# Nanobody recognition of a methyltransferase family protein

The target is a methyltransferase family protein from Actinomycetes.

Target sequence: MSTPQTVQHYTARADEYAHHLGSLEATHPADRELIGRWASGVGGRIIDLGCGPGHWAAFLHQQGASVRGIDPVERFIDIAQRAHPEVEYDVGSVMELADGAANGIMAWYSLIHLEPTEMEPALRRCRSALVPGGSLLIGFFDGPAVEAFDHAVTTAHFWPVHELSALLETVGFSILETVQRHDEGSRPHAAIIAALP

Starting nanobody (the binder), numbered sequentially: QVQLQESGGGLVQAGGSLRLSCAASGRIPDNYFVGWFRQAPGTEREFVAAILRSNGKTYYADSVKGRFTISIDKAKNTVYLQMNSLKPEDTAVYYCAALDGSYSYGLPDYWGQGTQVTVSS

Co-folded model of the target and the binder:
């Protein structure tokens, strides 16, 4: 979540929407497997970038990871802290990440509202925030082209896995794994695990 | 593709009841919520209630707890919202929605076209 308008839209809905629906029991088992496996391979600090109500960061903490959640929506952070007091959550955005802050960054559907031209700067910030050898996990909507669509809160974008992978490589990442899933009745899902040398 | 079709809206007196239905065409994955949002004139859409398909757990906005009940008939692929003790403040267009629970923010993937509920005093 990267724009003031996106933050404003989510802030307006946070108490009713995210408070009630952000739970690990509603997550897809394949995503829990992927996220858990990725985290087990990260040796050190993980940032859950765009953590929302905090259930993925809590999942990682429960698996034994050193994790901190960040989200620019203050109300989501308050919800996360109340729901998962054992996990550290702070208000923040991708552009505010400090250099060398993490060994791993997970951006799980948290970059989908960026305009396509904003994606490369955001990924460069993630690169700078990762230590050498650090890893990035991105979950996003798959599609045949970079294309805007109306999402419940505000505009989001589909990305072809190959286009986002190419952009990550331009930024300096190596692609370690890609996943695509399109269950009947769902939107197309994709994820990429990438790493720095 | 999943299509969601609402029915059951209408005009009702304060204190009355209505039952909304949301019939889905196509498969909705078990990790999805199906639920209801509403929008009154000049406001953003707001959450009303949802049910998680995998385990039937229900979720309600504070403003409707104790008055509204959400339920699911998986055989008919239909979700119901029983609305009791209706108030003029419940007047809105009610939208059915299906949401993938895997996202950090729980955003709807599919919307119905909406059904008007009007509660007169």
């Amino acid at each position: 979540m990267s724009t003031p308008q996106t933050v404003q839209h989510y802030t307006a809905r946070a108490d009713e929407y995210a408070h009630h629906l952000g739970s690990l029991e509603a997550t897809h088992p394949a995503d829990r497997e992927l996220i858990g496996r990725w985290a087990s391979g990260v040796g050190g600090r993980i940032i859950d970038l765009g953590c929302g109500p905090g259930h993925w960061a809590a999942f990682l903490h429960q698996q034994g990871a050193s994790v901190r959640g960040i989200d620019p929506v203050e109300r989501f952070i308050d919800i996360a802290q109340r729901a998962h007091p054992e996990v550290e959550y702070d208000v923040g955005s991708v552009m505010e990440l400090a250099d060398g802050a993490a060994n791993g960054i997970m951006a799980w559907y948290s970059l989908i509202h960026l305009e396509p031209t904003e994606m490369e700067p955001a990924l460069r910030r993630c690169r700078s925030a990762l230590v050498p050898g650090g890893s990035l996990l991105i979950g996003f909507f798959d599609g045949p082209a970079v294309e805007a669509f109306d999402h419940a809160v505000t505009t989001a974008h589909f990305w072809p896995v190959h286009e986002l992978s190419a952009l990550l490589e331009t930024v300096g990442f190596s692609i370690l794994e890609t996943v695509q899933r399109h269950d009947e009745g769902s939107r197309p899902h994709a994820a990429i695990i990438a790493a720095l040398p | 593709q999943v299509q969601l079709q609402e029915s059951g809206g209408g005009l009702v007196q304060a204190g009355g009841s209505l039952r909304l239905s949301c019939a889905a065409s196509g498969r909705i994955p078990d990790n999805y919520f199906v639920g209801w949002f509403r929008q009154a004139p000049g406001t953003e859409r707001e959450f009303v209630a949802a049910i998680l398909r995998s385990n039937g757990k229900t979720y309600y906005a504070d403003s409707v707890k104790g008055r509204f009940t959400i339920s699911i008939d998986k055989a008919k692929n239909t979700v119901y919202l029983q609305m009791n003790s209706l108030k003029p403040e419940d007047t809105a267009v009610y939208y059915c929605a299906a949401l993938d629970g895997s996202y950090s923010y729980g955003l709807p993937d599919y919307w119905g076209q909406g059904t008007q509920v009007t509660v007169s005093s």

All structures and changes in binding described here are computed predictions, not measurements.

## Round 1: Leu107 to Met

The binder's Leu107, in CDR3, rests against target Tyr10 and His151. The predicted affinity conferred by Leu107 to Met roughly equals that of the starting design, which remains the reference. Methionine keeps these partners and also reaches target Val153. One flexible hydrophobic side chain apparently serves about as well as another.

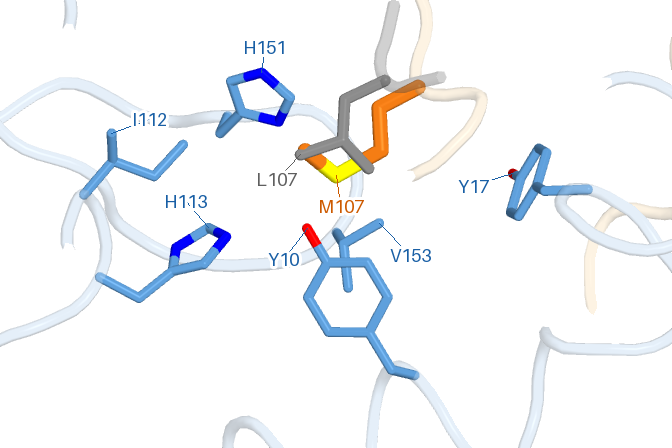
Leu107 to Met near target Tyr10, His151 and Val153, with the old side chain gray, the new one orange and target residues blue. Throughout, dashed lines are the polar contacts of just the one model drawn; the text counts only contacts that most of the models share.

## Round 2: Phe33 to Trp

In CDR1, the binder's Phe33 lies against target Leu21 and Ala26. When you put Phe33 to Trp into the binder, predicted affinity for the target rises, and this design becomes the reference. Tryptophan has the same partners, and its larger ring probably covers their nonpolar surface more fully. Elsewhere, binder Lys57 settles against target Glu25, while binder Tyr60 loses a backbone hydrogen bond to target His20.

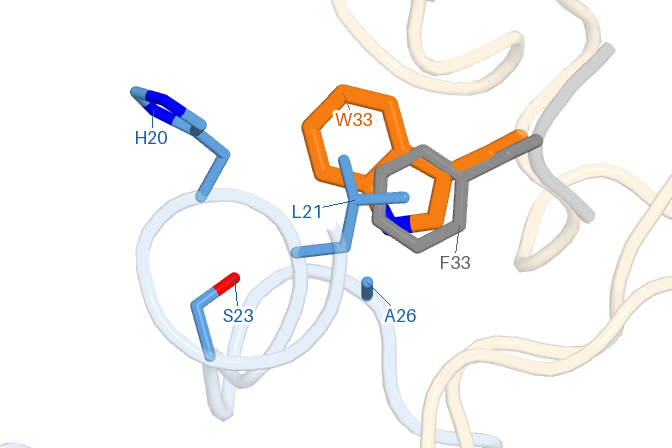
Phe33 to Trp beside target Leu21 and Ala26.

## Round 3: Pro29 to Val

The binder's Pro29, also in CDR1, sits against target Gly185. The Pro29 to Val variant is set against the reference, and its predicted binding is found to be far inferior. Valine only grazes target Asp183, Glu184 and Ser186, and binder Asp109 loses its salt bridge and backbone hydrogen bond to target Arg187. The proline ring may hold CDR1 in a shape that fits this target loop.

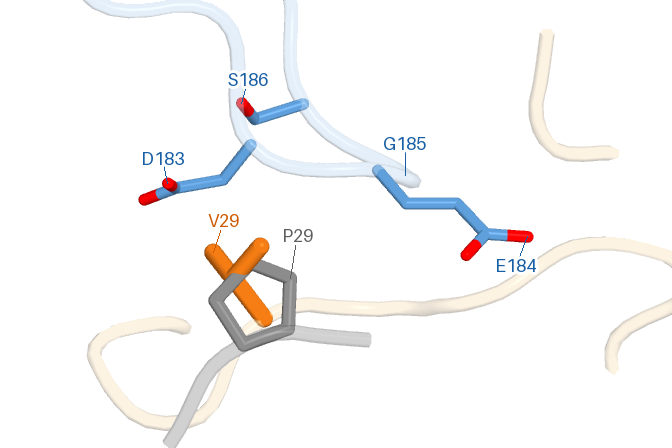
Pro29 to Val beside the target loop from Asp183 to Ser186.

## Round 4: Tyr59 to Arg

The binder's Tyr59, in CDR2, leans on target His20 and Leu21. Tyr59 to Arg leaves the binder's modelled hold on the target about as it was, and the reference stays. Arginine gives up the aromatic packing but forms a hydrogen bond to the backbone of target His20, which plausibly offsets the loss.

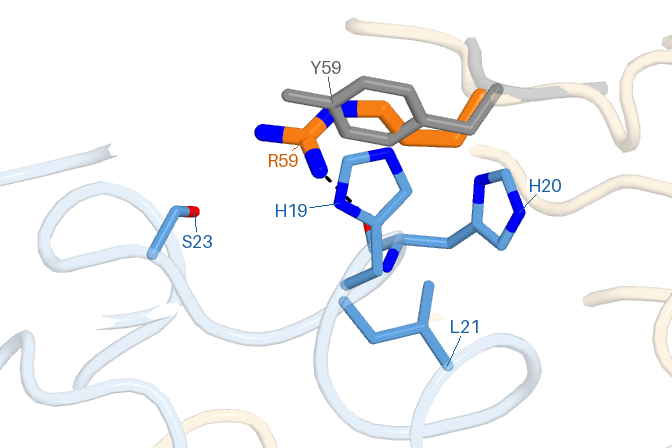
Tyr59 to Arg near target His20 and Leu21.

## Round 5: Gly101 to Pro

Gly101, in the binder's CDR3, makes only glancing contact with target Ser23, Ala26, Thr27 and His55. With Gly101 to Pro in place, predicted binding falls, so the glycine stays. Proline meets target Ala26, and binder Asn55 gains a hydrogen bond to target Glu25. However, binder Ser102 loses its hydrogen bond to target Asp31, and binder Asn31 leaves target His28. Restricting the backbone here may push the neighboring serine out of position.

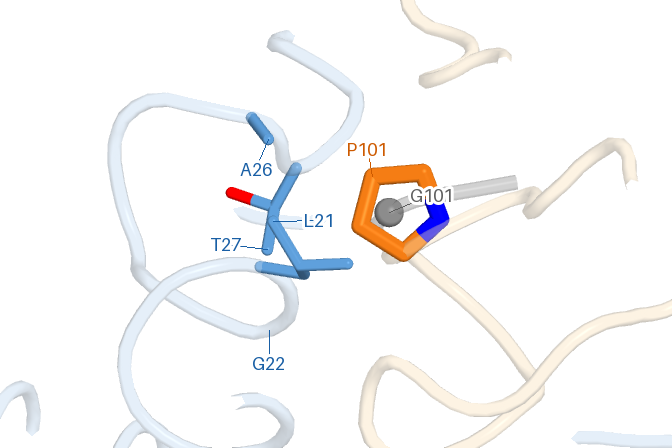
Gly101 to Pro near target Ala26 and Thr27.

## Round 6: Ser102 to Trp

The binder's Ser102, in CDR3, forms hydrogen bonds to target Asp31 and the backbone of target His28, while its own backbone bonds to target Trp56 and Trp108. The predicted affinity conferred by Ser102 to Trp trails that of the reference by a wide margin. No reliable bound arrangement emerges, so new contacts cannot be described. A bulky indole probably cannot fit a polar site that suits a small hydroxyl group.

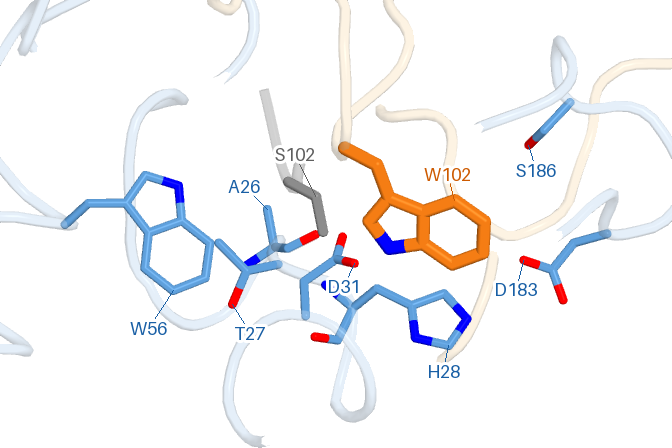
Ser102 to Trp among target His28, Asp31 and Trp56.

## Round 7: Leu52 to Trp

In CDR2, the binder's Leu52 nestles against target Glu25 and Ala26. When you put Leu52 to Trp into the binder, expected affinity drops sharply, and leucine is retained. Again the complex cannot be modelled with confidence. The space may be shaped too closely around leucine to admit a broad, rigid ring.

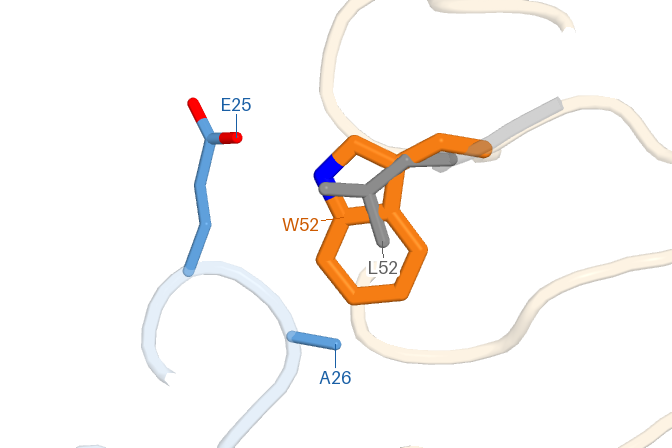
Leu52 to Trp beside target Glu25 and Ala26.

## Round 8: Tyr110 to Glu

The binder's Tyr110, at the end of CDR3, lies against target Gly185 and forms a hydrogen bond to its backbone. Set against the reference, the Tyr110 to Glu variant is predicted to bind better, and it becomes the new reference.

Glutamate forms a salt bridge with target Arg187. The binder's amino terminus also engages: Gln1 rests on that arginine, and Val2 makes a backbone-to-backbone hydrogen bond with target Gly185. Charge pairing and these new contacts seem to outweigh the loss of hydrogen bonds from binder Ser104 and Tyr105 to target Trp108 and Asp71, respectively.

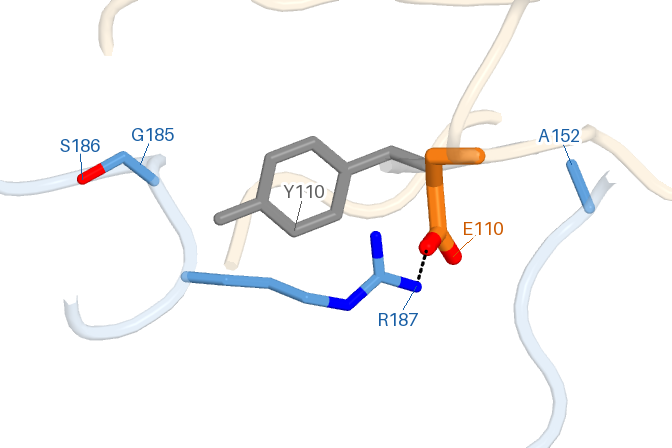
Tyr110 to Glu near target Gly185, Ser186 and Arg187.

## Round 9: Tyr103 to Glu and Leu107 to Asn

In the binder's CDR3, Tyr103 lies against target Tyr109 and Phe141, while Leu107 now contacts target Tyr10, Arg13, Tyr17 and Phe76. Together, Tyr103 to Glu and Leu107 to Asn leave the predicted hold on the target looser, and neither is kept.

Glutamate retains the tyrosine's partners and adds a hydrogen bond to target His151. Asparagine bonds to target Tyr10 and shifts toward His151 and Val153. Meanwhile, binder Ser102 loses its bonds to target Asp31 and Trp56. Burying polar groups among aromatic rings may cost more than the new bonds repay, though neither change can be blamed individually.

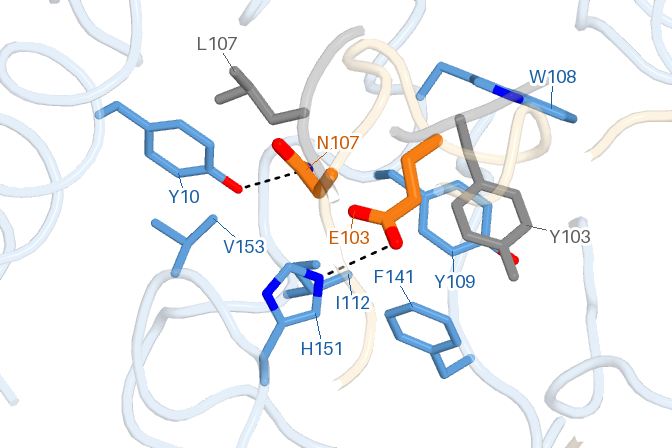
Tyr103 to Glu and Leu107 to Asn among target Tyr10, Tyr109, Phe141 and His151.

## Round 10: Gly106 to Tyr and Leu107 to Pro

The binder's Gly106, in CDR3, skims target Tyr17, Ala18, Leu21 and Gly22, while Leu107 lies against target Tyr10, Arg13, Tyr17 and Phe76. With Gly106 to Tyr and Leu107 to Pro in place, computed binding falls, and the reference stands.

Tyrosine takes over much of the leucine's site, contacting target Tyr10, Arg13, Ala14, Phe76 and Val153, while proline only brushes target Tyr17. Binder Ser102 again loses its bond to target Asp31. The pair seems to rearrange the loop at the expense of existing contacts.

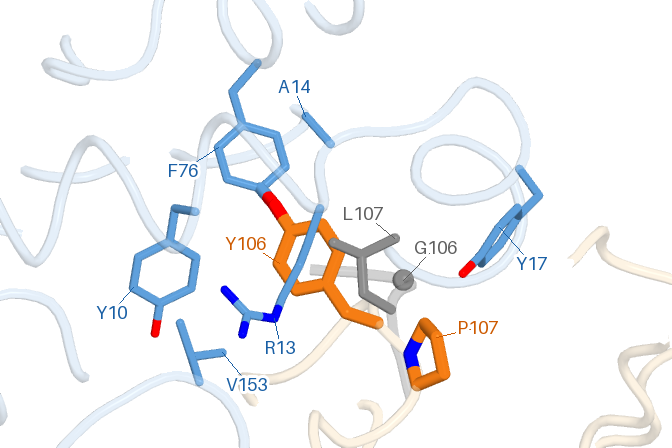
Gly106 to Tyr and Leu107 to Pro near target Tyr10, Arg13, Tyr17 and Phe76, with the old binder laid onto the new pose.

## Round 11: Pro108 to Arg

The binder's Pro108, in CDR3, has only light contact with target Tyr17, His151, Ala152 and Val153. The predicted affinity conferred by Pro108 to Arg falls far short of that of the reference. The new residue makes a backbone-to-backbone hydrogen bond with target Ala152, but binder Val2, Phe47 and Ala50 lose their packing against target Gly185, Tyr17 and Leu21, respectively. Such scattered losses suggest that proline helps set how the whole binder sits.

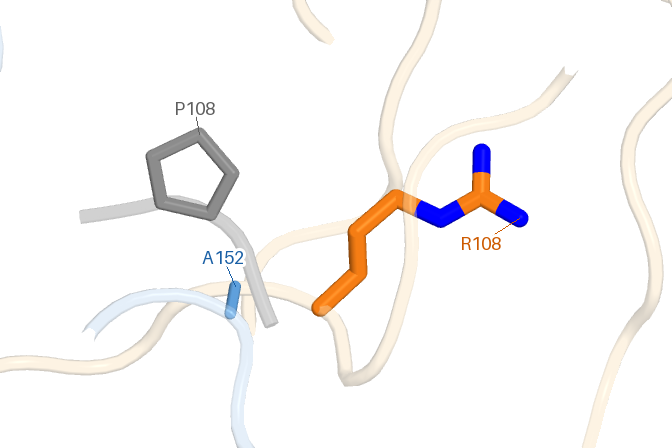
Pro108 to Arg beside target Ala152, with the old binder laid onto the new pose.

## Round 12: Leu52 to Val

The binder's Leu52 still bridges target Glu25 and Ala26. When you put Leu52 to Val into the binder, predicted affinity falls steeply, and the change is dropped. Valine reaches only Ala26. The binder's framework gains contacts with target Arg13, Glu16 and His20, but binder Ala50 leaves target Leu21 and binder Tyr59 loses a hydrogen bond to target His20. Since tryptophan also fares badly here, the site appears to need leucine's particular size and reach.

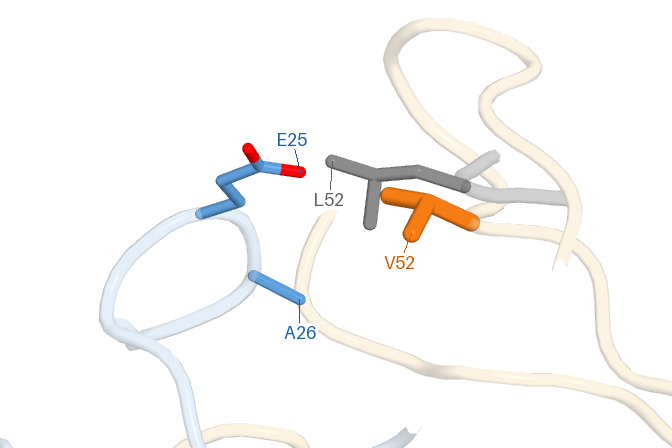
Leu52 to Val beside target Glu25 and Ala26.

## Round 13: Pro108 to Thr

The binder's Pro108 remains at the fringe of target Tyr17 and of His151 to Val153. The Pro108 to Thr variant is set against the reference, and its modelled binding is found to be inferior. Threonine merely skims target His151 and Ala152. Despite some gains elsewhere, binder Phe47 again parts from target Tyr17, and binder Tyr59 loses its bond to target His20. Direct contacts explain little here. Both replacements remove proline's backbone restraint, and arginine's bulk may account for its larger penalty.

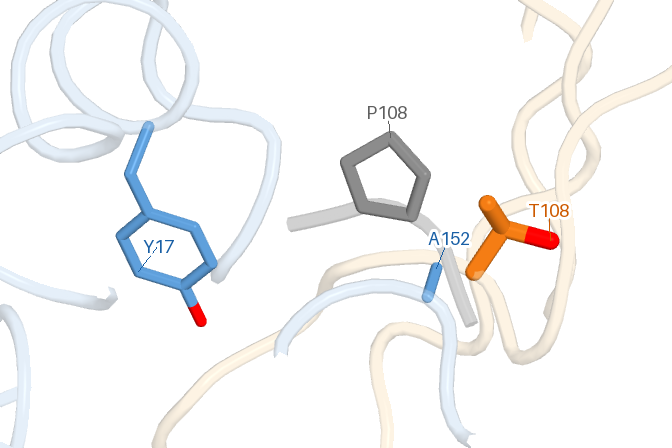
Pro108 to Thr near target Tyr17 and Ala152.

## Round 14: Ser102 to Tyr

The binder's Ser102 ties together target His28, Asp31, Trp56 and Trp108 through hydrogen bonds. Ser102 to Tyr leaves the predicted hold on the target much looser, so serine stays. Tyrosine lies against target His28, keeps the backbone bond to Trp108 and reaches Asp183, but the bonds to His28, Asp31 and Trp56 disappear. Binder Asn31 and Tyr32 also lose contact with target His28 and Ser186. As with tryptophan, the ring is probably too large for the site.

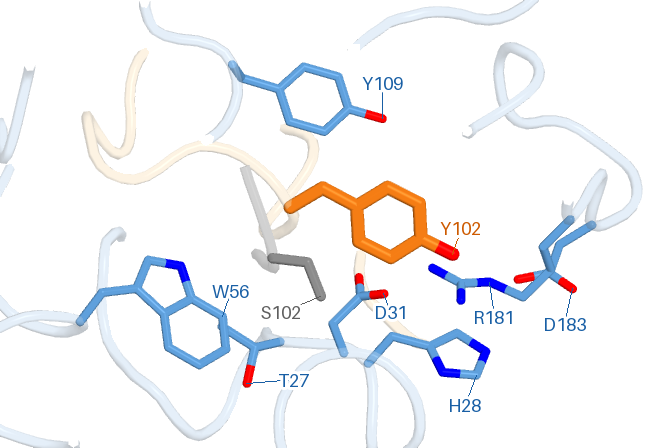
Ser102 to Tyr among target His28, Asp31, Trp56 and Asp183.

## Round 15: Gly106 to Pro and Asp109 to Asn

In the binder's CDR3, Gly106 lightly touches target Tyr17, Ala18, Leu21 and Gly22. Asp109 rests on target His151, and its backbone bonds to target Arg187. With Gly106 to Pro and Asp109 to Asn in place, predicted binding rises greatly, and this design becomes the reference.

Proline fits against target Ala18, Leu21, Gly22, Pro53 and His55, whereas asparagine only grazes target Ala152 and Arg187. Binder Tyr103 gains a backbone hydrogen bond to target His55, and binder Ser104 regains its bond to the backbone of target Trp108. A compact ring may fill the space beside glycine and steady the loop, but the two changes are not tested separately, so the credit belongs to the pair.

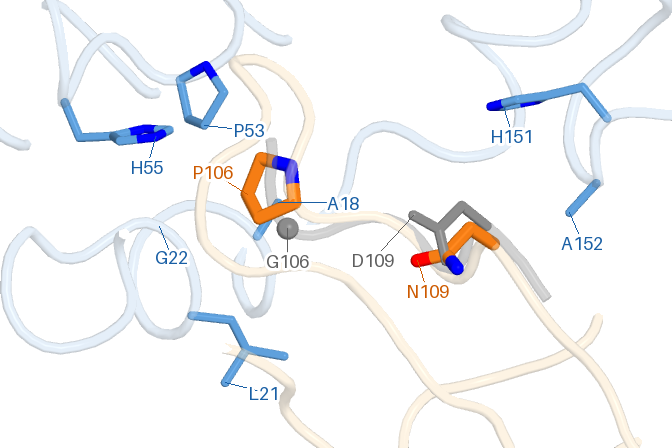
Gly106 to Pro and Asp109 to Asn near target Ala18, Leu21, Pro53, His55 and Ala152.

## Round 16: Asn31 to Gly and Tyr105 to Ser

The binder's Asn31, in CDR1, rests on target His28. Its Tyr105, in CDR3, is surrounded by target Met1, Tyr10, Gly50, Gly52, Asp71, Phe76 and Ser110, and forms a hydrogen bond to Asp71. The predicted affinity conferred by Asn31 to Gly with Tyr105 to Ser lies far below that of the reference, and neither is kept.

Glycine only brushes target Ala26. Serine still touches target Tyr10 and Phe76 but loses the rest, including the bond to Asp71. Emptying this pocket is a likely cost, although the effect of the glycine cannot be separated out.

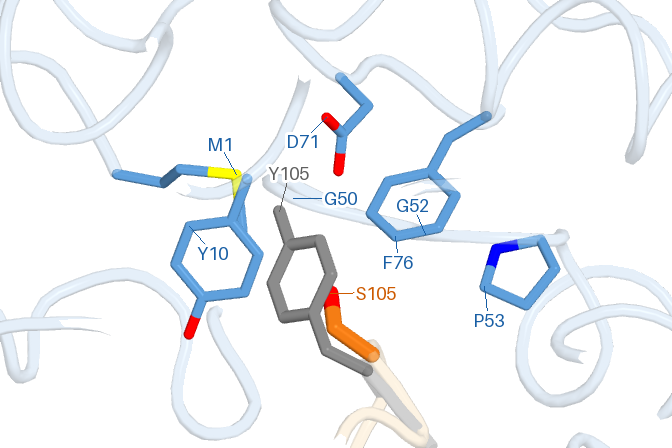
Tyr105 to Ser among target Tyr10, Gly52, Asp71 and Phe76.

## The final design

The best design comes from round 15 and is predicted to bind far better than the start, with a confidently modelled interface. It carries Phe33 to Trp, Gly106 to Pro, Asp109 to Asn and Tyr110 to Glu.

Final sequence: QVQLQESGGGLVQAGGSLRLSCAASGRIPDNYWVGWFRQAPGTEREFVAAILRSNGKTYYADSVKGRFTISIDKAKNTVYLQMNSLKPEDTAVYYCAALDGSYSYPLPNEWGQGTQVTVSS

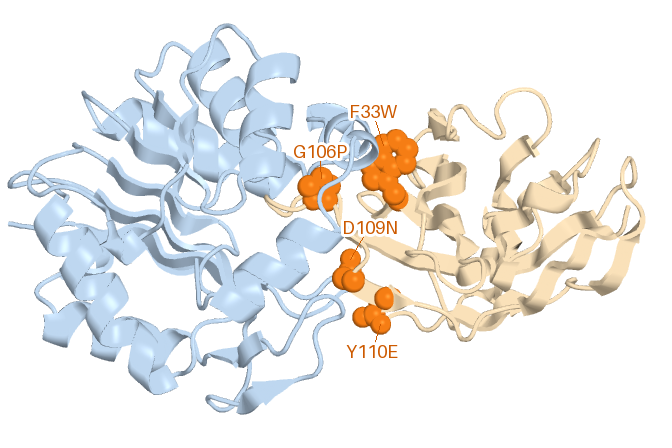
The whole final complex, with the target pale blue, the binder pale orange and side chains that differ from the start as orange spheres.

## What this target wants from a binder

The predictions favor an interface centered on the binder's CDR3. Position 102 suits a small hydrogen-bonding serine beside target His28 and Asp31, preceded by glycine at 101. Tyrosine at 103 meets target Tyr109 and Phe141, tyrosine at 105 fills the pocket at target Asp71, and leucine or methionine at 107 covers target Tyr10. The evidence for both tyrosines comes from paired changes. Proline at 106, together with asparagine at 109, is strongly favored, and glutamate at 110 complements target Arg187.

Around this core, the predictions favor tryptophan at binder position 33 over target Leu21 and Ala26, leucine at 52 against target Glu25 and Ala26, and the existing prolines at 29 and 108. Position 59 accepts tyrosine or arginine.

They disfavor large aromatic rings at 102, tryptophan or valine at 52, proline at 101, replacing the prolines at 29 or 108, and making 103 and 107 polar together. A new hydrogen bond or a larger side chain is expected to help only when the surrounding fit survives.